Sequence edits in a 64-residue minibinder against a ubiquitin-like domain-containing protein

The target was a ubiquitin-like domain-containing protein from Stephania japonica, and the sequence used may be one domain of it.

Target sequence: MEVKLEAMQGEEFTIEIGYFDTVFEIKEKIEKYQGIPISAQTLIFNGNAMIDERNTEFYKILHQSQMKLIVDDKSDGCGALLRRKVMLEFTLDDKRVCFGAFLTSSVSLLKERIQGLLRVQANQLGLFFMGNEMMDHQVLGDYVVSDFSEINVQIIKPL

Starting binder sequence: SIYIFDFAGMDYFILRRLIKKGVKKAKENPGEREYVIFMLNYLLNNVKSPFLKKEVRKALKELQ

Here is the predicted structure of the unmutated complex.
């Protein structure tokens, strides 16, 4: 069935939900379609905050029902930081590749992602941050990176 | 220049932060303005969230 979601400030969208979805499953679908983390979502129906373990039948949600979505954009400091992706810029010649990575991502994983995006062999790549080569066994968090940090990519011949 | 973006698996708050920092980058670095505008147009055409689309359109107007 289709339901309407009204966010703060009157913005609306619709989603497809199952006839017996739990509130948690509805929040999962919202996360998938809108990119809003489940932990930031509060769903309100008929003036009441909905409980994750209850379902559409408990709340008598029907096709075309309207509910409110409140999005809390405040994150706790430490926990939120550990789960955040940092947006990095990788430069190879005239190409600039931008993607997000967790601070726990290995350098070898970054090279594999660059391989897929630029169609180069990961084992031929060197990554350099602030003039220092990043080593395959290290993690992104071993380097002081922030959003838009620039990582230089060089093709290194195998030997 | 060739720009390639992969924003798969990025949540609303990460993309909102990216938009804000992109505008700051473009204002502080005139040579980055073209890149930031390209990134914002990419987001506008590839995100489904109306909340993010609104933020992107606001950012594009700010860089006009």
């Amino acid at each position: 069935m289709e339901v309407k979601l009204e966010a703060m400030q009157g913005e609306e969208f619709t989603i497809e939900i199952g006839y017996f979805d739990t509130v948690f499953e509805i929040k999962e679908k919202i996360e998938k379609y809108q990119g809003i983390p489940i932990s930031a979502q509060t769903l309100i129906f008929n003036g009441n905050a909905m409980i994750d373990e209850r379902n559409t039948e408990f709340y008598k949600i029907l096709h075309q029902s309207q509910m409110k979505l409140i999005v809390d954009d405040k994150s706790d400091g430490c926990g939120a930081l550990l789960r955040r992706k940092v947006m990095l810029e990788f430069t190879l010649d005239d190409k600039r590749v931008c993607f997000g990575a967790f601070l726990t991502s290995s350098v070898s994983l970054l090279k594999e992602r660059i391989q897929g995006l630029l169609r180069v062999q990961a084992n031929q790549l060197g990554l350099f941050f602030m003039g220092n080569e990043m080593m395959d066994h290290q993690v992104l968090g071993d380097y002081v990176v922030s959003d838009f940090s620039e990582i230089n990519v060089q093709i290194i011949k195998p030997l | 220049s060739i720009y390639i973006f992969d924003f798969a698996g990025m949540d609303y708050f990460i993309l909102r932060r990216l938009i804000k920092k992109g505008v700051k980058k473009a204002k502080e670095n005139p040579g980055e303005r073209e890149y930031v505008i390209f990134m914002l147009n990419y987001l506008l055409n590839n995100v489904k969230s109306p909340f993010l689309k609104k933020e992107v359109r606001k950012a594009l107007k700010e860089l006009q």

Every structure described here was modelled, and every verdict on binding is a prediction drawn from a score of the modelled interface; nothing was measured.

The first variant carried p.Phe7Val, in a loop near the binder's N-terminus, and p.Phe51Tyr, in its third helix. Compared with the starting design, which served as the first baseline, it was inferior by the score. In the baseline, the binder's Phe7 lay against the target's Met87, and Phe51 sat among the target's Ala7, Glu11, Phe13 and Ile36. Val7 kept no lasting contact with the target, while Tyr51 touched only Glu12 and Phe13. A backbone hydrogen bond between the binder's Tyr12 and the target's Gly35 also disappeared. The likely reason is lost nonpolar contact, since valine is smaller than phenylalanine and tyrosine brings a polar hydroxyl, but the two edits were not separated. The baseline was kept.

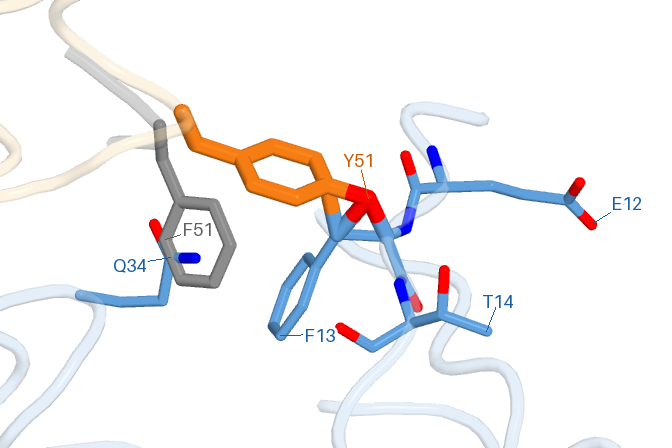
Close-up of p.Phe51Tyr, with the old side chain in gray, the new one in orange and the target's Glu12, Phe13, Thr14 and Gln34 in blue. Throughout, dashed lines are the polar contacts of just the one model drawn; a bond that most other predictions lack is treated as absent in the text.

The second variant combined p.Met39Val, in the binder's second helix, with p.Lys54Ala, in the third. It was far inferior to the baseline by the score. Met39 had rested against the target's Phe148. Lys54 had formed a hydrogen bond with the target's Gln9 and lain along Glu11, an acidic residue that suits a lysine. The variant's interface was not modelled reliably enough to say what replaced these contacts. Both new side chains are smaller, and alanine also removes a positive charge, so a loss of contact at either site could explain the drop. The baseline again stood.

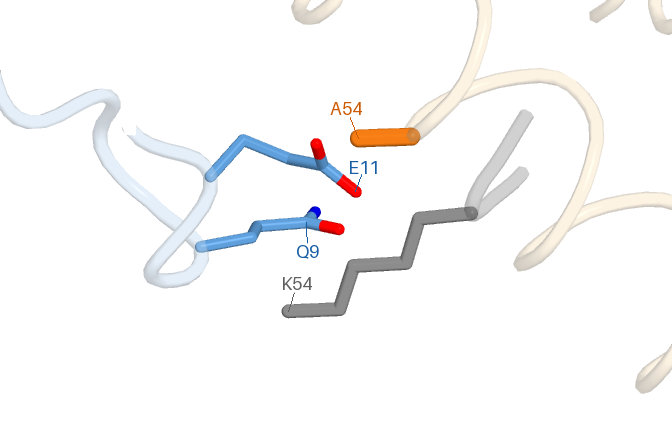
Close-up of p.Lys54Ala, with the target's Gln9 and Glu11.

Next came p.Asp6Ser, in the binder's first strand, together with p.Gly22Trp, in its first helix. This variant, too, was far inferior by the score. Asp6 had paired backbone to backbone with the target's Cys98, formed a salt bridge with the target's Arg113 and touched Leu117. Gly22 had only marginal contact with the target's Phe148. No trustworthy set of new contacts was available. Serine cannot replace the charge that faced Arg113, and tryptophan is far bulkier than glycine, so either edit may have done the damage. Neither was carried forward.

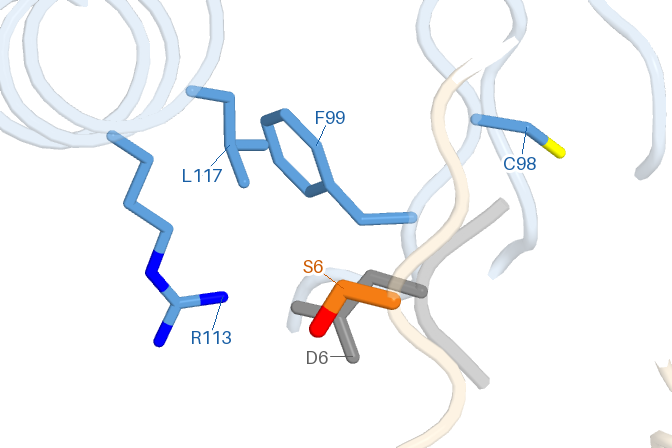
Close-up of p.Asp6Ser, with the target's Cys98, Phe99, Arg113 and Leu117.

The fourth variant held p.Asp11Lys, in the loop just before the first helix, and p.Lys21Tyr, within that helix. By the score it was inferior to the baseline. Asp11 had touched the target's Pro37. Lys21 had done more, resting against the target's Asp147 and Phe148 and forming a salt bridge with Asp147. The new arrangement could not be read with confidence. Tyrosine offers an aromatic ring but no positive charge for Asp147, which may have contributed to the loss, although the charge reversal at position 11 occurred alongside it. The baseline did not change.

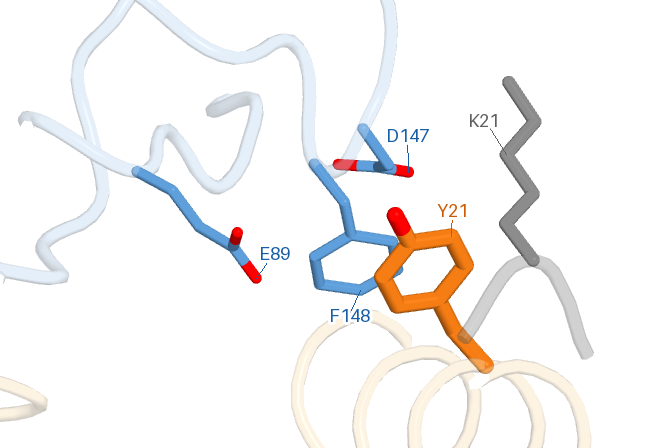
Close-up of p.Lys21Tyr, with the target's Glu89, Asp147 and Phe148.

In the fifth variant, p.Phe5Ser altered the binder's first strand and p.Lys48Thr altered the loop before its third helix. The result was far inferior by the score. Phe5 had packed against the target's Cys98, whereas Lys48 had only slight contact with the target's Tyr33 and Gln34. The interface of the variant was too uncertain to show what the new residues did. Serine is small and polar, so it probably could not replace the nonpolar surface of phenylalanine, and the weak contacts of Lys48 make that position a less obvious cause. The starting sequence remained the baseline.

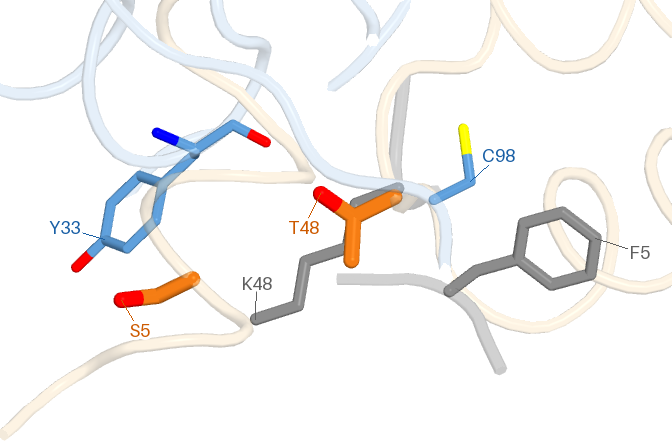
Close-up of p.Phe5Ser and p.Lys48Thr, with the target's Tyr33 and Cys98.

Position 5 changed again in the sixth variant, which paired p.Phe5Asn with p.Lys21Arg. It was far inferior to the baseline by the score. Asparagine, like serine, puts a polar group where the phenylalanine had lain against the target's Cys98. Arginine at position 21 keeps the positive charge that had faced the target's Asp147, so the loss is easier to connect with position 5, though the pair does not prove it. The contacts of both new residues were unresolved. Neither edit was retained.

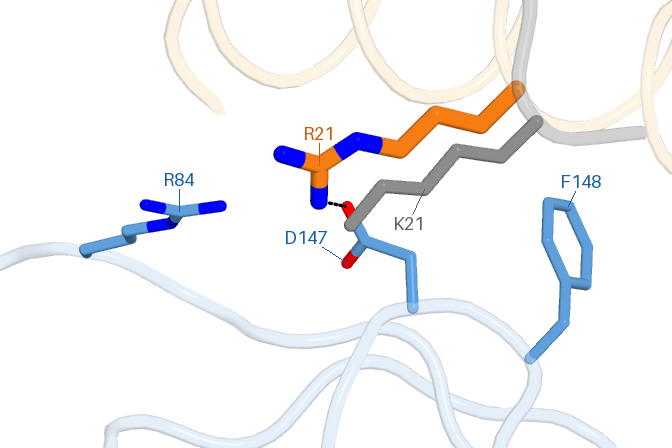
Close-up of p.Lys21Arg, with the target's Arg84, Asp147 and Phe148.

The seventh variant joined p.Tyr12Ser, at the start of the binder's first helix, to p.Lys21Phe, further along it. It proved inferior by the score. Tyr12 had covered the target's Ile36 and shared a backbone hydrogen bond with Gly35, and Lys21 had held its salt bridge to Asp147. What followed at either site could not be modelled with confidence. Serine offers much less surface to Ile36, and phenylalanine carries no charge for Asp147, so both edits plausibly weakened the predicted binding. The baseline was still the starting design.

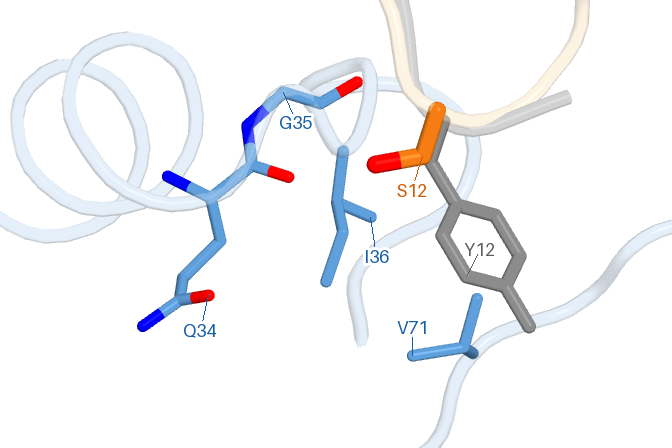
Close-up of p.Tyr12Ser, with the target's Gln34, Gly35, Ile36 and Val71.

The eighth variant brought together p.Met10Glu, in the loop before the first helix, and p.Pro50Phe, at the beginning of the third. It was superior to the baseline by the score. Met10 had touched the target's Met87; Glu10 instead lay against the target's Lys85 and formed a salt bridge with it. Pro50 had rested on the target's Phe13, while Phe50 packed against Glu11 and its backbone formed a hydrogen bond with Gln34. The binder's Phe7 also gained contact with Cys98. The new pairing of opposite charges at Lys85 is a reasonable explanation, but the share owed to each edit is unknown. Both were carried forward, giving a new baseline with Glu10 and Phe50.

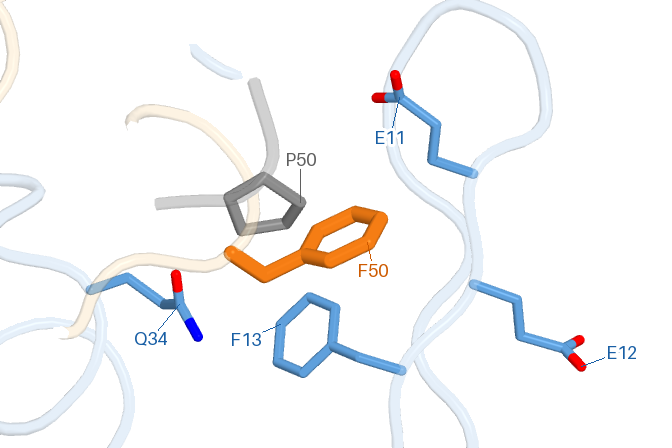
Close-up of p.Pro50Phe, with the target's Glu11, Glu12, Phe13 and Gln34.

Against this new baseline, the ninth variant introduced p.Phe7Ala, in the N-terminal loop, and p.Arg17Phe, in the first helix. It was far inferior by the score. Phe7 had been packed against the target's Met87 and Cys98. The side chain of Arg17 had formed a hydrogen bond with the backbone of the target's Lys85 and a salt bridge with Asp147. The variant's own contacts could not be resolved. Alanine gives up most of the nonpolar surface at position 7, and phenylalanine cannot answer the charge of Asp147; the effects of the two edits cannot be told apart. The baseline kept Phe7 and Arg17.

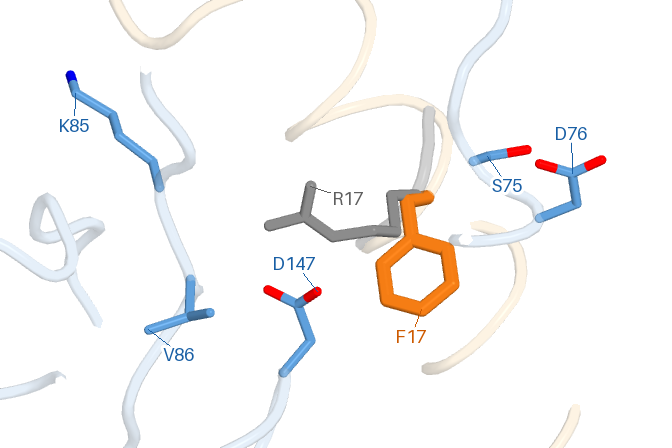
Close-up of p.Arg17Phe, with the target's Ser75, Asp76, Lys85, Val86 and Asp147.

The tenth variant carried two conservative-looking edits, p.Asp6Glu in the first strand and p.Phe7Tyr just after it. By the score it was far inferior to the baseline. Glu6 kept the backbone pairing with the target's Cys98 and touched Phe99, but it lost the salt bridge with Arg113 and the contact with Leu117. Tyr7 had no lasting contact with the target, whereas Phe7 had packed against Met87 and Cys98. Keeping a negative charge at position 6 was therefore not enough to keep its partner, and the added hydroxyl of tyrosine may suit the nonpolar site at position 7 poorly. The baseline was unchanged.

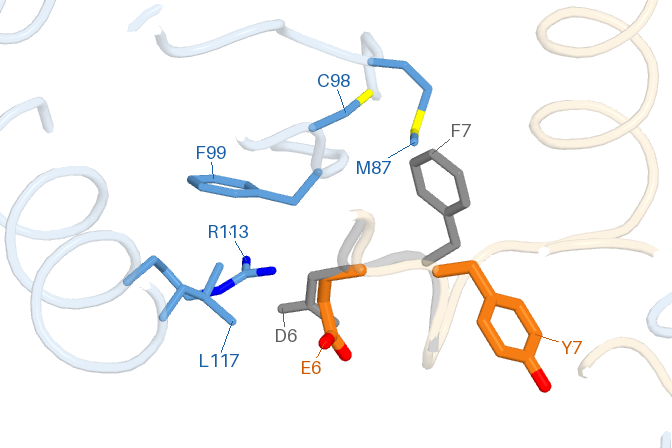
Close-up of p.Asp6Glu and p.Phe7Tyr, with the target's Met87, Cys98, Phe99, Arg113 and Leu117.

The first helix took both edits in the eleventh variant, p.Arg17Gln and p.Lys21Pro, which was far inferior by the score. Gln17 still formed hydrogen bonds with the target's Arg84 and Asp147 and with the backbone of Lys85. Pro21 kept only the contact with Phe148. The salt bridges that Arg17 and Lys21 had both made with Asp147 were gone, and new ones from the binder's Arg16 to Asp73 and Lys25 to Glu150 did not make up the difference. The loss of two positive charges beside Asp147 is the likeliest reason. Arg17 and Lys21 stayed in the baseline.

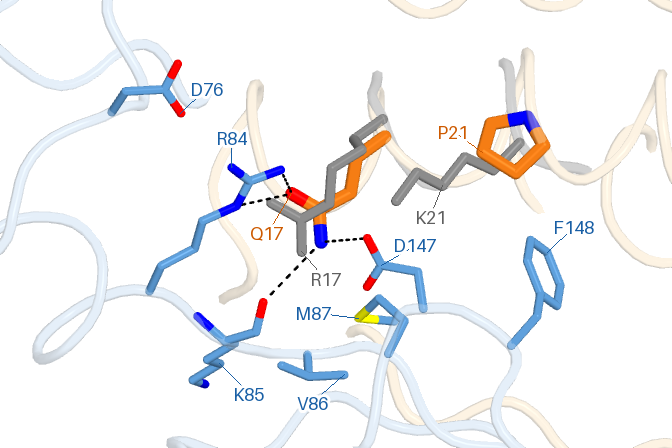
Close-up of p.Arg17Gln and p.Lys21Pro, with the target's Asp76, Arg84, Lys85, Val86, Met87, Asp147 and Phe148.

In the twelfth variant, p.Ser1Lys changed the binder's first residue and p.Glu10Gln changed the loop residue introduced earlier. The variant was inferior to the baseline by the score. Ser1 had made only slight contact with the target's Asp94, and Lys1 came near Arg96, which has the same charge. Gln10 could still form a hydrogen bond with the target's Lys85, but it no longer had the salt bridge or the packing that Glu10 had provided. Both changes made the charges match less well, which fits the result without dividing the blame. Ser1 and Glu10 were kept.

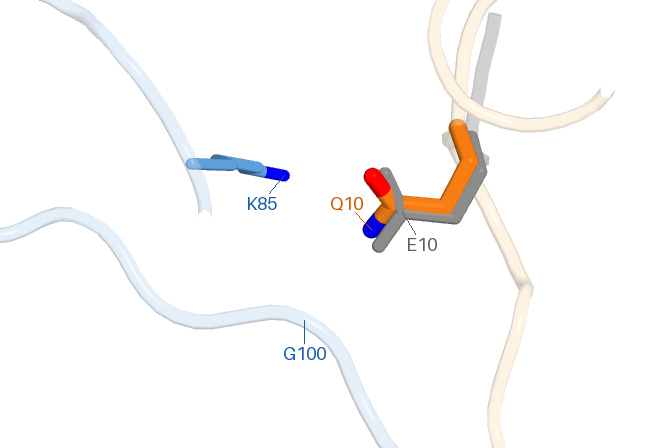
Close-up of p.Glu10Gln, with the target's Lys85 and Gly100.

The thirteenth variant contained p.Ile14Phe, in the first helix, and p.Glu55Arg, in the third. It was superior by the score. Ile14 had lain against the target's Lys85 and Met87; Phe14 kept both contacts and added Gly100. Position 55 had no lasting contact with the target before or after its edit. The binder's Phe7 also reached Phe99, although Asp11 lost its contact with Pro37 and Lys54 its salt bridge with Glu11. The larger nonpolar side chain at position 14 probably helped, but a contribution from Arg55 cannot be excluded. Both edits joined the baseline, alongside Glu10 and Phe50.

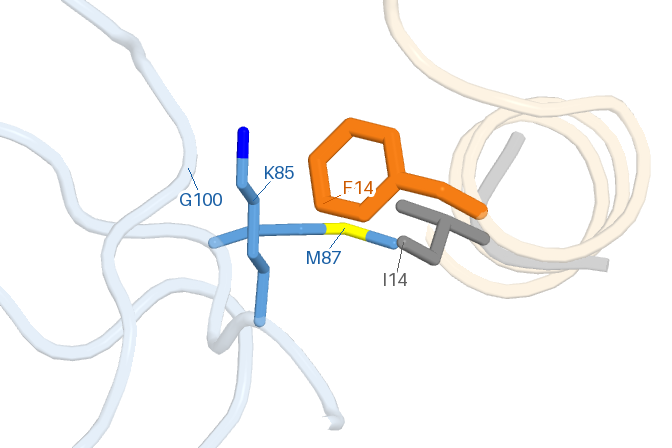
Close-up of p.Ile14Phe, with the target's Lys85, Met87 and Gly100.

The fourteenth variant placed p.Lys21Tyr in the first helix and p.Phe50Pro in the third, the latter restoring the starting residue. It was far inferior to the baseline by the score. Tyr21 still lay against the target's Asp147 and Phe148 but had no salt bridge. Pro50 touched Gln34, having lost the contact with Phe13 and the backbone hydrogen bond to Gln34. Here the missing charge at position 21 and the smaller side chain at position 50 may both have counted. Lys21 and Phe50 remained.

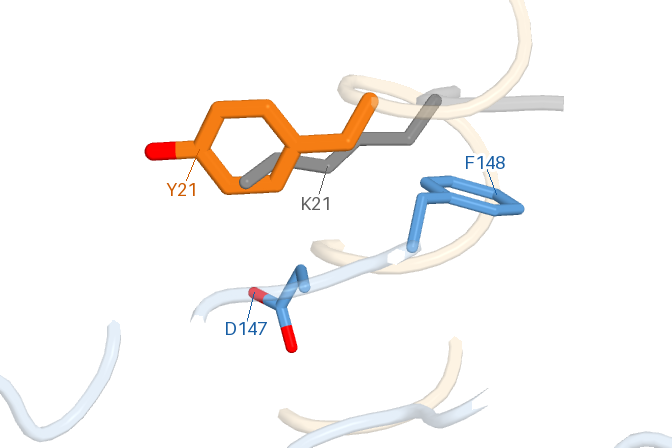
Close-up of p.Lys21Tyr, with the target's Asp147 and Phe148.

Next, p.Ile4Ser in the first strand was combined with p.Ser49Asp, in the loop before the third helix. The variant was far inferior by the score. Ser4 preserved the backbone hydrogen bonds with the target's Arg96 and Cys98 but lost the side-chain contact with Val97. Asp49 still touched Gln34 but lost the hydrogen bonds that Ser49 had made to its side chain and backbone. The strand pairing alone evidently did not rescue this variant, and the loss of nonpolar surface at position 4 is one probable reason. The baseline retained Ile4 and Ser49.

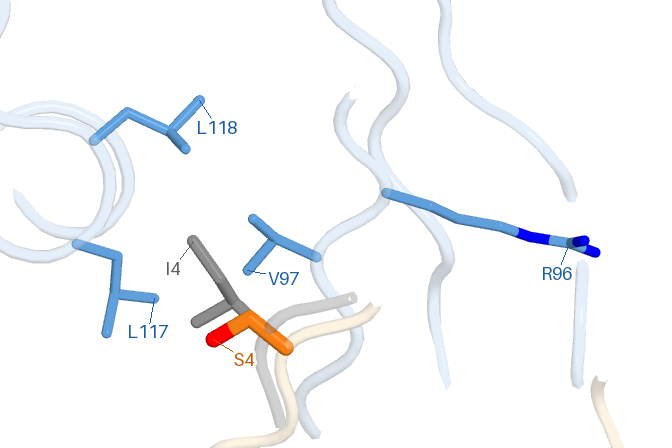
Close-up of p.Ile4Ser, with the target's Arg96, Val97, Leu117 and Leu118.

The sixteenth variant returned to position 6 with p.Asp6Ser, now accompanied by p.Lys54Arg in the third helix. By the score it was level with the baseline. Ser6 kept its backbone pairing with the target's Cys98 and its contact with Leu117, but the salt bridge with Arg113 was lost. Arg54 touched Gln9 and Glu11 and formed a salt bridge with Glu11, where Lys54 had only packed. One ionic contact may have offset the other, so the result does not show that either edit was neutral by itself. With no gain, neither was adopted.

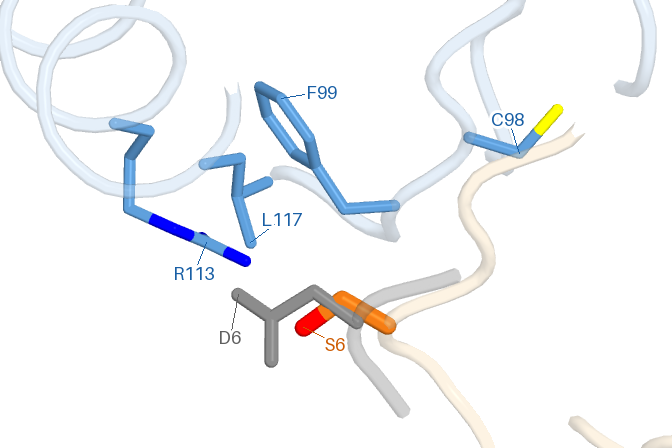
Close-up of p.Asp6Ser, with the target's Cys98, Phe99, Arg113 and Leu117.

Two third-helix edits, p.Phe51Met and p.Arg55Ala, made up the seventeenth variant, which the score also left about equal to the baseline. Met51 kept contact with the target's Ala7, Phe13, Gln34 and Ile36, along with the backbone hydrogen bond to Gln34, and lost only the contact with Glu11. Neither Arg55 nor Ala55 had a lasting contact with the target. Methionine is also large and nonpolar, which probably explains why position 51 tolerated it. The baseline kept Phe51 and Arg55.

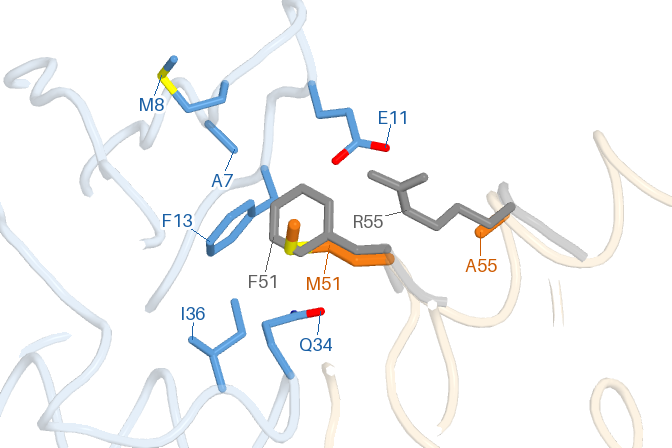
Close-up of p.Phe51Met and p.Arg55Ala, with the target's Ala7, Met8, Glu11, Phe13, Gln34 and Ile36.

The eighteenth variant carried p.Ile2Tyr, in the first strand, and p.Arg17Tyr, in the first helix. It was far inferior by the score. Tyr2 kept the backbone pairing with the target's Arg96 but lost that with Asp94, as well as the contact with Lys95. Tyr17 formed a hydrogen bond with Asp147 yet lost the salt bridge and the link to the backbone of Lys85. Nearby, Lys21 also lost its salt bridge with Asp147. A tyrosine hydroxyl is a poor substitute for arginine's positive charge here, though the change at position 2 may have added to the loss. The baseline was not altered.

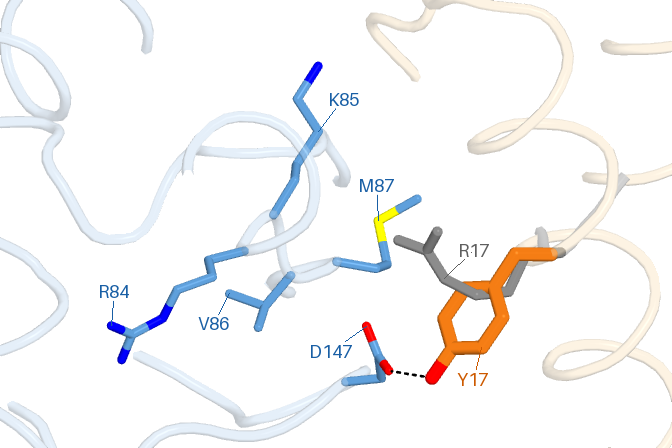
Close-up of p.Arg17Tyr, with the target's Arg84, Lys85, Val86, Met87 and Asp147.

The last variant repeated p.Arg17Tyr and added p.Tyr35Trp, in the second helix. It was far inferior to the baseline by the score. Trp35 touched more of the target than Tyr35 had, reaching Met87, Glu89, Arg96, Cys98 and Phe148, but the hydrogen bond with Glu89 was lost. At position 17 the salt bridge with Asp147 vanished once more, as did that of Lys21. The broader contact of the tryptophan did not compensate, and the missing charge at position 17 again offers a plausible reason. The baseline therefore stood as the best design overall, differing from the start by p.Met10Glu, p.Ile14Phe, p.Pro50Phe and p.Glu55Arg, and it was predicted to be far superior to that start.

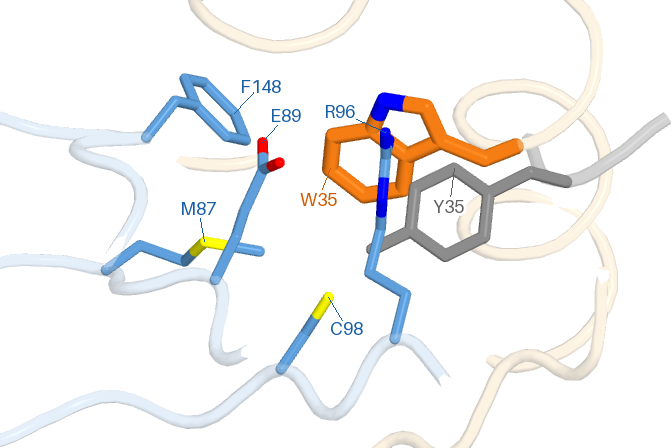
Close-up of p.Tyr35Trp, with the target's Met87, Glu89, Arg96, Cys98 and Phe148.

Final binder sequence: SIYIFDFAGEDYFFLRRLIKKGVKKAKENPGEREYVIFMLNYLLNNVKSFFLKKRVRKALKELQ

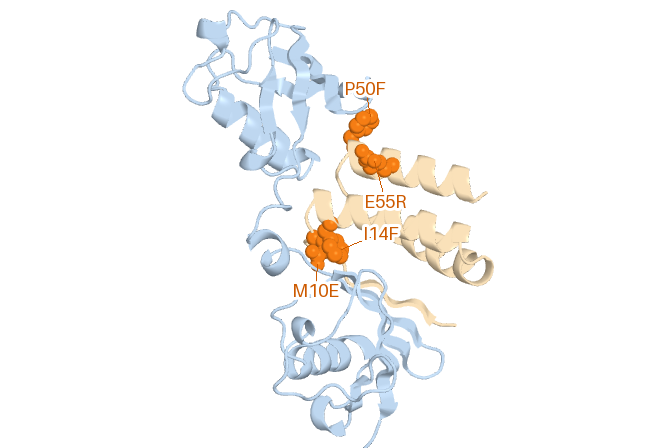
The whole final complex, with the target in pale blue, the binder in pale orange and the side chains that differ from the start as orange spheres.

Taken together, the predictions favor a binder that meets this target with nonpolar side chains at some positions and well-matched charges at others. In the first strand, Ile4 and Phe5 should stay nonpolar: every polar replacement tried there came out far inferior, always with a second edit present. Position 7 appears to need phenylalanine itself, since valine, alanine and tyrosine all accompanied losses. A phenylalanine is also favored at positions 14 and 50, and position 51 accepts either phenylalanine or methionine, facing the target's Ala7, Phe13 and Ile36.

The clearest charge preference is at position 17. Phenylalanine, glutamine and tyrosine there all went with far inferior predictions, across several partner edits, so an arginine facing the target's Asp147 is worth keeping. Lys21 probably supports it; none of its replacements was ever part of a gain, but each was tested beside another change. Glutamate at position 10 suits the target's Lys85, and a positive residue at position 54, lysine or arginine, suits Glu11. Position 6 is less settled, because serine was tolerated beside Arg54 but not beside Trp22.

What the predictions advise against is placing small or polar side chains on the nonpolar contacts, removing positive charge near Asp147, or adding it near Arg96. Extra contact area does not guarantee a gain, and position 55, which touches nothing lastingly, offers no clear lesson. Because every variant combined two edits, these preferences remain inferences, best tested one change at a time.